# Fitting a helical minibinder to a YbjN domain

A tyrosine on the target's β-sheet offered an approaching binder both an aromatic face and a hydroxyl group. The target was a YbjN domain-containing protein from Actinomycetota, and the binder a 76-residue miniprotein. Every structure here was computed, and every verdict on binding came from a prediction, not a measurement.

Target sequence: MDDAPPLTPQQRSAVQTLITDWLAARLADNPVLASVEYDADPSLNQHRWLARLLGEEKESIMLHFTLKQRMVHFETYVLAQPEENHAAFYEYFLRRNRKLAGAAFSIGHEDAVYLTGALPAAEVNEATLDRILGTFWVAVEDCFQPALRIGFASRFKK

Starting binder: MEEEEEEEEELEYRSRLRFQLRALKKMFKDAGISKEVADEVFEAIESSGENVSQHFVNMLAEQALLDNYFKKKKKR

A model of the two together, with the target as the first chain:
Amino acid sequence: MDDAPPLTPQQRSAVQTLITDWLAARLADNPVLASVEYDADPSLNQHRWLARLLGEEKESIMLHFTLKQRMVHFETYVLAQPEENHAAFYEYFLRRNRKLAGAAFSIGHEDAVYLTGALPAAEVNEATLDRILGTFWVAVEDCFQPALRIGFASRFKK
Amino acid sequence: MEEEEEEEEELEYRSRLRFQLRALKKMFKDAGISKEVADEVFEAIESSGENVSQHFVNMLAEQALLDNYFKKKKKR
């Protein structure tokens, strides 16, 4: 398996600091990044960041980062369960998955579509974080209006 | 025994709920969601009591944003 061993406390702290500093830097120099919230939960042994990205199609893209024992997880809610054309709607996202690396669209809670990915914590650095940010932003931006025109088609009728 | 597992899941959801609510307030402010819409969302969350899940909060927030998206589409 590709599971790395659990990080030592020092290694986890270094990854936490790296993600925090990276987000602070992007908040200062990337106009797409509008805000960052951070939370540590000692009872769950997790660190969490919520980054709000600005999209042209999806105005607010909320990207969750979660640092666990061995992995960093990335997640964003893409779209609610559709109002119609369910099969075509979900098929669209399955076909989009072929264009992704390190992330995938999936059906999650309440049958909403999420985009998720994970990376071993030991592989986290500025380059991999930059790639994740860009991948998620572009993937959501590319799918948002086409998916709405499928699953919420009646909303476009006047 | 099995209640212990249910309690751990509940604590996890409550922890994520508090984090989500803090972020949601900032998100609504930054996105320009009207105070009236934001208040309705937070009132719905509060009236649901301790059984509010993070997915329910997520659904309400994203529905408000989606409705705002379609409002903008209807304006010239």
């Amino acid at each position: 398996m590709d599971d790395a061993p659990p990080l030592t406390p020092q290694q986890r702290s270094a990854v936490q600091t790296l993600i925090t500093d990276w987000l602070a830097a992007r908040l200062a120099d990337n106009p797409v990044l509008a805000s960052v919230e951070y939370d540590a939960d000692p009872s769950l042994n997790q660190h969490r960041w919520l980054a709000r990205l600005l999209g042209e199609e999806k105005e607010s893209i909320m990207l969750h980062f979660t640092l666990k024992q061995r992995m960093v997880h990335f997640e964003t809610y893409v779209l609610a369960q559709p109002e119609e054309n369910h099969a075509a709607f979900y098929e669209y996202f399955l076909r989009r998955n072929r264009k992704l690396a390190g992330a995938a669209f999936s059906i999650g809670h309440e049958d909403a579509v999420y985009l998720t990915g994970a990376l071993p914590a030991a592989e986290v650095n500025e380059a991999t974080l930059d790639r994740i940010l860009g991948t998620f932003w572009v993937a959501v931006e590319d799918c948002f209006q086409p998916a709405l025109r499928i699953g919420f088609a009646s909303r476009f009728k006047k | 025994m099995e209640e212990e597992e249910e309690e751990e899941e509940e604590l996890e959801y409550r922890s994520r709920l508090r984090f989500q609510l803090r972020a949601l307030k900032k998100m609504f402010k930054d996105a320009g969601i009207s105070k009236e819409v934001a208040d309705e969302v937070f009132e719905a969350i509060e009236s649901s009591g301790e059984n509010v899940s993070q997915h329910f909060v997520n659904m309400l927030a994203e529905q408000a944003l989606l409705d705002n998206y379609f409002k903008k589409k209807k304006k010239r």

The binder's first helix lay against the sheet, while its third ran past that tyrosine, Tyr77, to a helical patch around the target's Phe152. Each step edited the best design so far, called the parent. Headings name binder residues.

## Step 1: Tyrosine in place of Arg16, methionine in place of Phe19

In the first helix, Arg16 sat near the target's like-charged Arg48, and Phe19 covered target residues 37–39 and 48–50. The variant was a keeper, predicted to bind far better, and became the parent. Tyr16 packed against the target's Arg48, Leu50 and His64, while Met19 kept most of the old footprint. Trading repulsion for aromatic packing probably helped, although neither edit was tested alone.

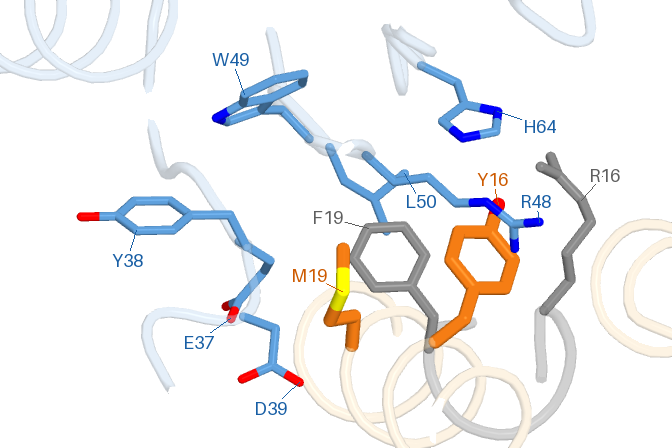
Tyrosine in place of Arg16 and methionine in place of Phe19 near the target's Glu37, Arg48, Leu50 and His64, with old side chains gray, new ones orange and target residues blue. Dashes in these pictures mark polar contacts in a single prediction; the text follows the consensus of the predictions, so the two can differ.

## Step 2: Threonine in place of Ser15, phenylalanine in place of Arg22, tryptophan in place of Asp30, histidine in place of Glu62

Ser15 hydrogen-bonded to the target's Asp39, while Arg22, Asp30 and Glu62 formed salt bridges with its Glu37, Arg52 and Lys58, respectively. With these edits installed, the binder was expected to be far inferior. No reliable pose emerged. Removing three charge pairs together may have been too costly.

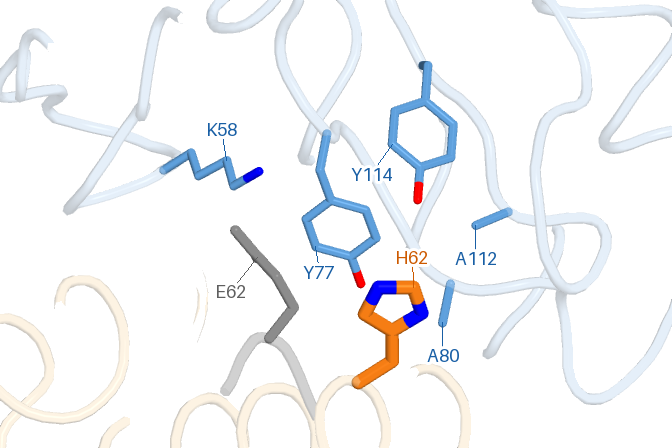
Histidine in place of Glu62, with the target's Lys58 and Tyr77.

## Step 3: Glutamate in place of Gln54, glutamine in place of Phe70

In the third helix, Gln54 had no lasting contact, whereas Phe70 rested on the target's Leu148, Phe152, Arg155 and Phe156. The pair was likely a large setback. Glu54 reached the target's Tyr77 and Tyr114, but Gln70 held nothing and the binder shifted. A polar amide presumably suited the oily patch poorly.

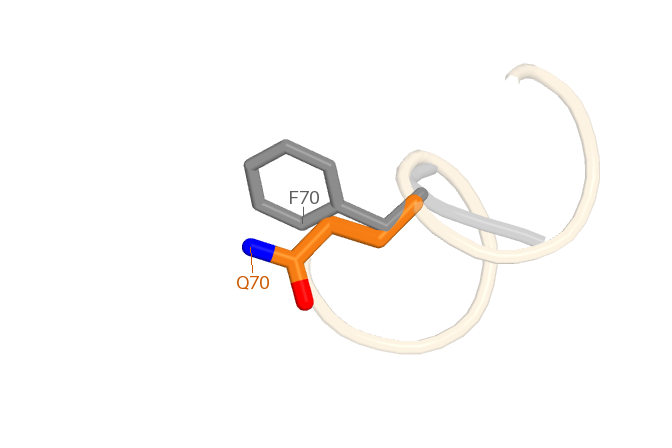
Glutamine in place of Phe70, with the parent overlaid on the variant's pose and no target residue near enough to draw.

## Step 4: Tyrosine in place of Phe70

This edit added one hydroxyl to the ring lying on that same patch. The computed call was strongly unfavorable, and no convincing pose was found. The hydroxyl may have been hard to accommodate among nonpolar neighbors.

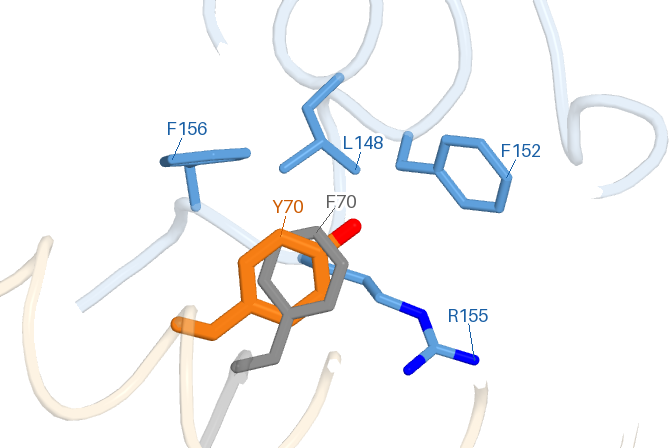
Tyrosine in place of Phe70, with the target's Leu148, Phe152, Arg155 and Phe156.

## Step 5: Serine in place of Glu12, glutamate in place of Asn58, histidine in place of Met59, leucine in place of Phe70

Glu12 grazed the target's His47, Asn58 touched its Tyr77, Met59 touched its Glu110, and Phe70 covered the helical patch. Predicted binding after these edits was stronger, making this the new parent.

Ser12 met the target's Leu44. Glu58 hydrogen-bonded to its His64, despite nearby Glu75, and His59 to its Tyr77. Leu70 kept most of the patch covered. The new hydrogen bonds plausibly contributed, but no single edit could be credited.

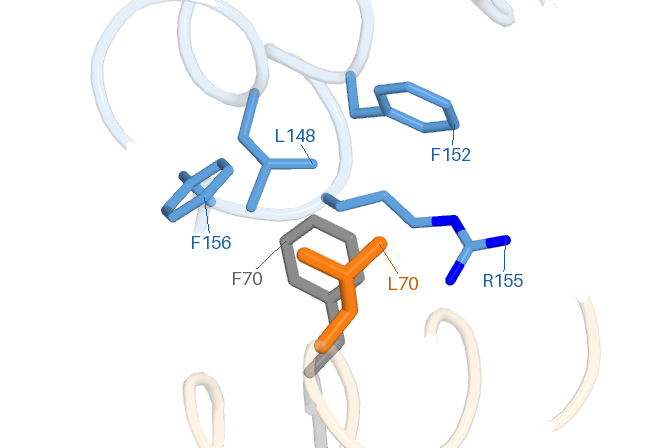
Leucine in place of Phe70, with the target's Leu148, Phe152, Arg155 and Phe156.

## Step 6: Tyrosine in place of Phe56, lysine in place of Glu62

Phe56 brushed the target's Glu110, and Glu62 paired with its Lys58 while leaning on its Tyr77. The variant was predicted to associate far less readily than the parent. Tyr56 found no steady partner. Lys62 still touched the target's Tyr77, but the salt bridge vanished, as did hydrogen bonds from the binder's Glu58 and His59. A positive charge near the target's lysine may have unsettled this region.

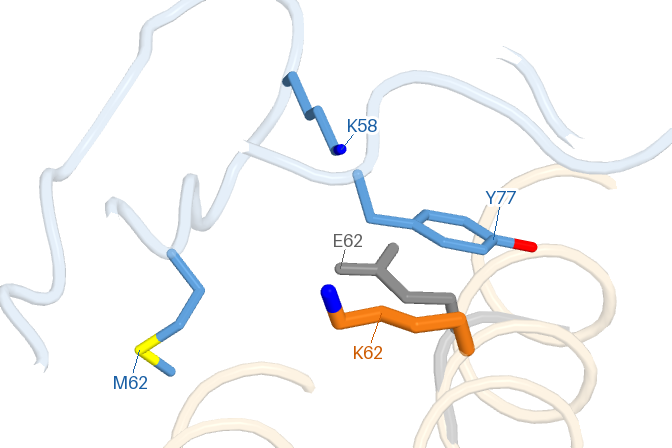
Lysine in place of Glu62, with the target's Lys58, Met62 and Tyr77.

## Step 7: Tyrosine in place of Asp30, lysine in place of Glu62

The two acids formed salt bridges with the target's Arg52 and Lys58, respectively. This variant was dropped, with far worse predicted binding and no dependable pose. Suspicion again fell on the charge reversal, though losing Asp30 could also have mattered.

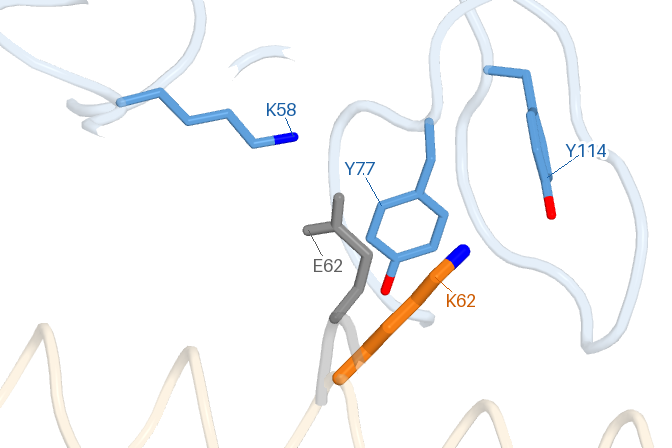
Lysine in place of Glu62, with the target's Lys58, Tyr77 and Tyr114.

## Step 8: Arginine in place of Leu66

Leu66, in the third helix, nestled among the target's Leu79, Leu148 and Phe152. With arginine installed, the modelled binder proved far inferior. The pose moved, and Arg66 merely skimmed the target's Glu59. Burying a charge in that hydrophobic cluster was probably too expensive.

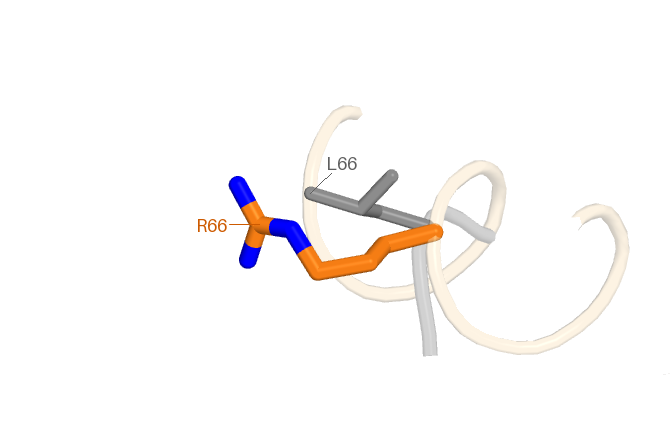
Arginine in place of Leu66, with the parent overlaid on the variant's pose and no target residue near enough to draw.

## Step 9: Aspartate in place of Tyr16, tyrosine in place of Leu70

Tyr16 lay on the target's Arg48, Leu50 and His64, hydrogen-bonding to the last, and Leu70 sat on the helical patch. The edits were a predicted setback. Asp16 paired with the target's Arg48 but approached its like-charged Asp39. Tyr70 missed the target's Phe152, and the binder's Leu66 lost some packing. One salt bridge apparently could not repay those losses.

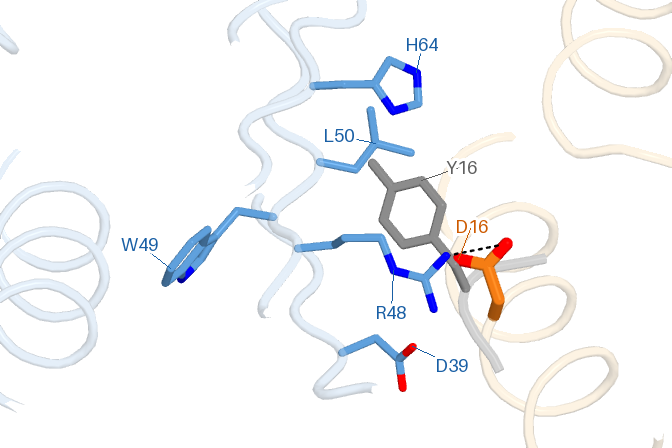
Aspartate in place of Tyr16, with the target's Asp39, Arg48, Leu50 and His64.

## Step 10: Glutamate in place of Lys29, leucine in place of Lys73

Lys29 had no steady partner, and Lys73 lay near the target's like-charged Arg149. The computed call was neutral, so the parent stayed. Glu29 remained unengaged, while Leu73 reached the target's Phe156. Contacts lost by the binder's Lys26, Leu66 and Tyr69 may have offset that gain.

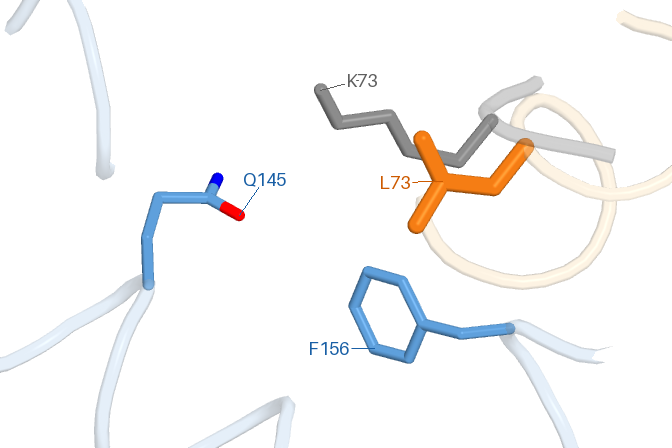
Leucine in place of Lys73, with the target's Gln145 and Phe156.

## Step 11: Methionine in place of Leu66, lysine in place of Tyr69

Leu66 occupied the hydrophobic cluster, and Tyr69 packed against the target's Glu59, Phe144 and Leu148 while hydrogen-bonding to its Gln145. Predicted binding afterward was far weaker, with no trustworthy pose. Exchanging a ring for a charge seemed the harsher edit, but methionine could have shared the blame.

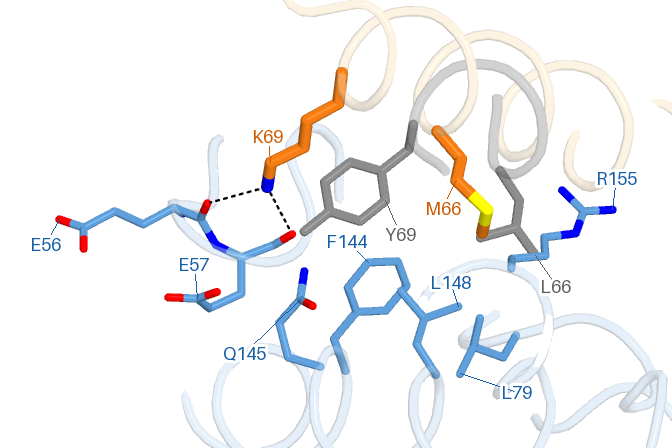
Methionine in place of Leu66 and lysine in place of Tyr69, with the target's Leu79, Phe144, Gln145 and Leu148.

## Step 12: Lysine in place of Glu5, aspartate in place of Glu62

Glu5 sat in a loop without steady target contact, and Glu62 spanned the target's Lys58 and Tyr77. The variant was expected to associate less readily. Lys5 stayed free. Asp62 kept the tyrosine contact but lost the salt bridge, and the binder's His59 lost its hydrogen bond. The shorter side chain perhaps fitted less well.

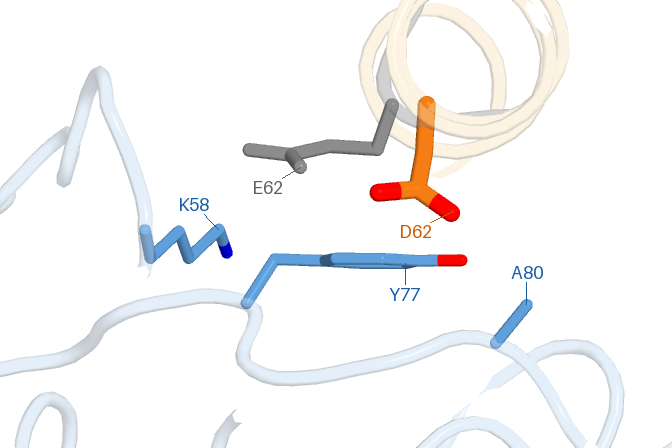
Aspartate in place of Glu62, with the target's Lys58, Tyr77 and Ala80.

## Step 13: Proline in place of Gln54, histidine in place of Glu58

Gln54 now hydrogen-bonded to the target's Arg48, and Glu58 to its His64. The variant brought no predicted gain or loss and was set aside. Pro54 made no lasting contact, while His58 packed against the target's Met62 and Tyr77. That packing, with relief from the target's Glu75, may have balanced the missing hydrogen bonds.

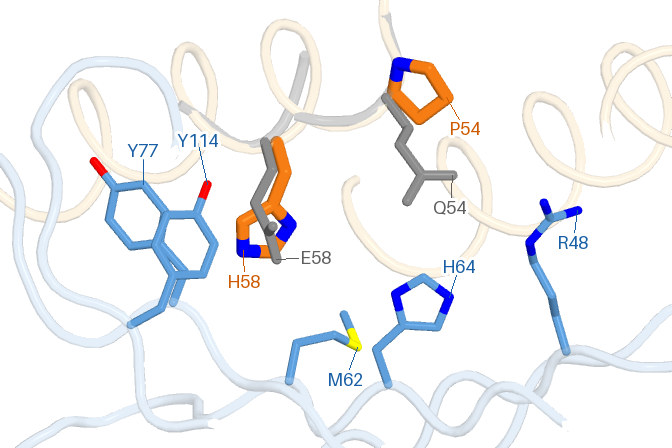
Proline in place of Gln54 and histidine in place of Glu58, with the target's Arg48, Met62, His64 and Tyr77.

## Step 14: Leucine in place of Glu2, arginine in place of Glu6, tyrosine in place of Glu58, phenylalanine in place of Leu70

The loop residues Glu2 and Glu6 had no steady partners, Glu58 touched the target's His64 and Tyr77, and Leu70 lay on the patch. With these edits installed, the modelled binder was roughly equivalent, and the parent stood. The loop stayed unengaged, Tyr58 packed on the target's Met62 and His64, and Phe70 reached its Leu148. Positions 58 and 70 appeared to allow some choice.

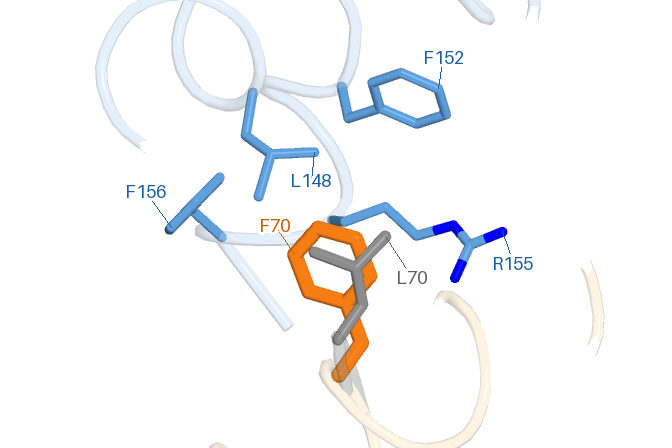
Phenylalanine in place of Leu70, with the target's Leu148, Phe152, Arg155 and Phe156.

## Step 15: Threonine in place of Ala23

Ala23, in the first helix, touched only the target's Met62. The edit was a predicted improvement and was carried forward. Thr23 contacted the target's Leu50, Arg52 and Met62, and the binder's Leu24 also reached that methionine. The branched side chain probably filled spare room over the sheet, outweighing a salt bridge lost between the binder's Lys26 and the target's Glu37.

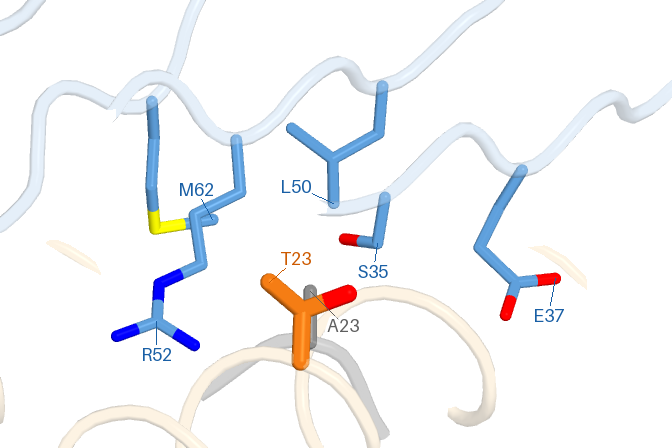
Threonine in place of Ala23, with the target's Leu50, Arg52 and Met62.

## Step 16: Methionine in place of Glu62

Glu62 still engaged the target's Lys58 and Tyr77. The computed call was neutral, and the parent was retained. The new methionine packed against the target's Tyr77 and the target's own Met62. Nonpolar contact could evidently stand in for the salt bridge, so its loss alone seemed insufficient to explain earlier setbacks here.

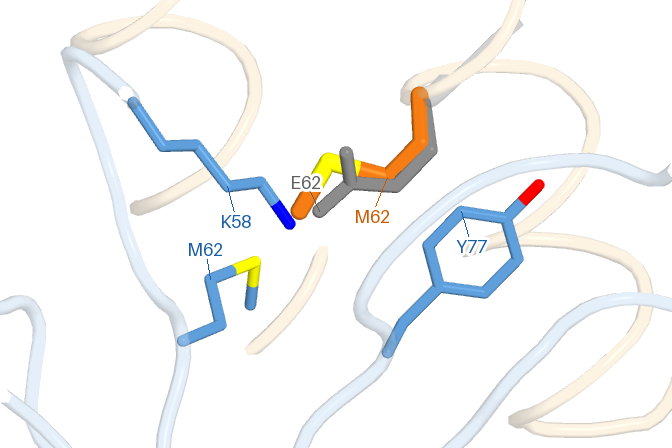
Methionine in place of Glu62, with the target's Lys58, Met62 and Tyr77.

## The resulting design

The best design combined the edits of steps 1, 5 and 15. Its interface was confidently modelled, and it was predicted to bind far better than the starting design.

Final binder: MEEEEEEEEELSYRSYLRMQLRTLKKMFKDAGISKEVADEVFEAIESSGENVSQHFVEHLAEQALLDNYLKKKKKR

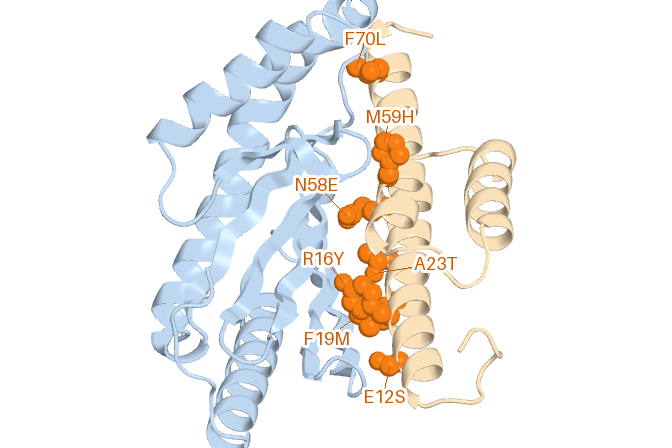
The whole final complex, with the target pale blue, the binder pale orange and side chains that differ from the start as orange spheres.

## What the target wanted

At the target's helical patch, the predictions favored hydrophobic side chains from the binder: leucine at 66, leucine or phenylalanine at 70, and the ring of Tyr69. Arginine at 66 and tyrosine at 70 each did severe damage alone.

Over the sheet, they favored Thr23 and the pairing of Tyr16 with Met19. Near the target's Tyr77, they favored His59 alongside glutamate at 58, where histidine or tyrosine also served, and glutamate or methionine at 62. Lysine, histidine and aspartate at 62 appeared only in poorer variants, always with other edits.

The binder's Arg22, Asp30, Asp67 and Lys72 supplied salt bridges, none tested in isolation. Overall, the predictions favored close packing on the sheet and keeping charged or polar groups out of the hydrophobic cluster.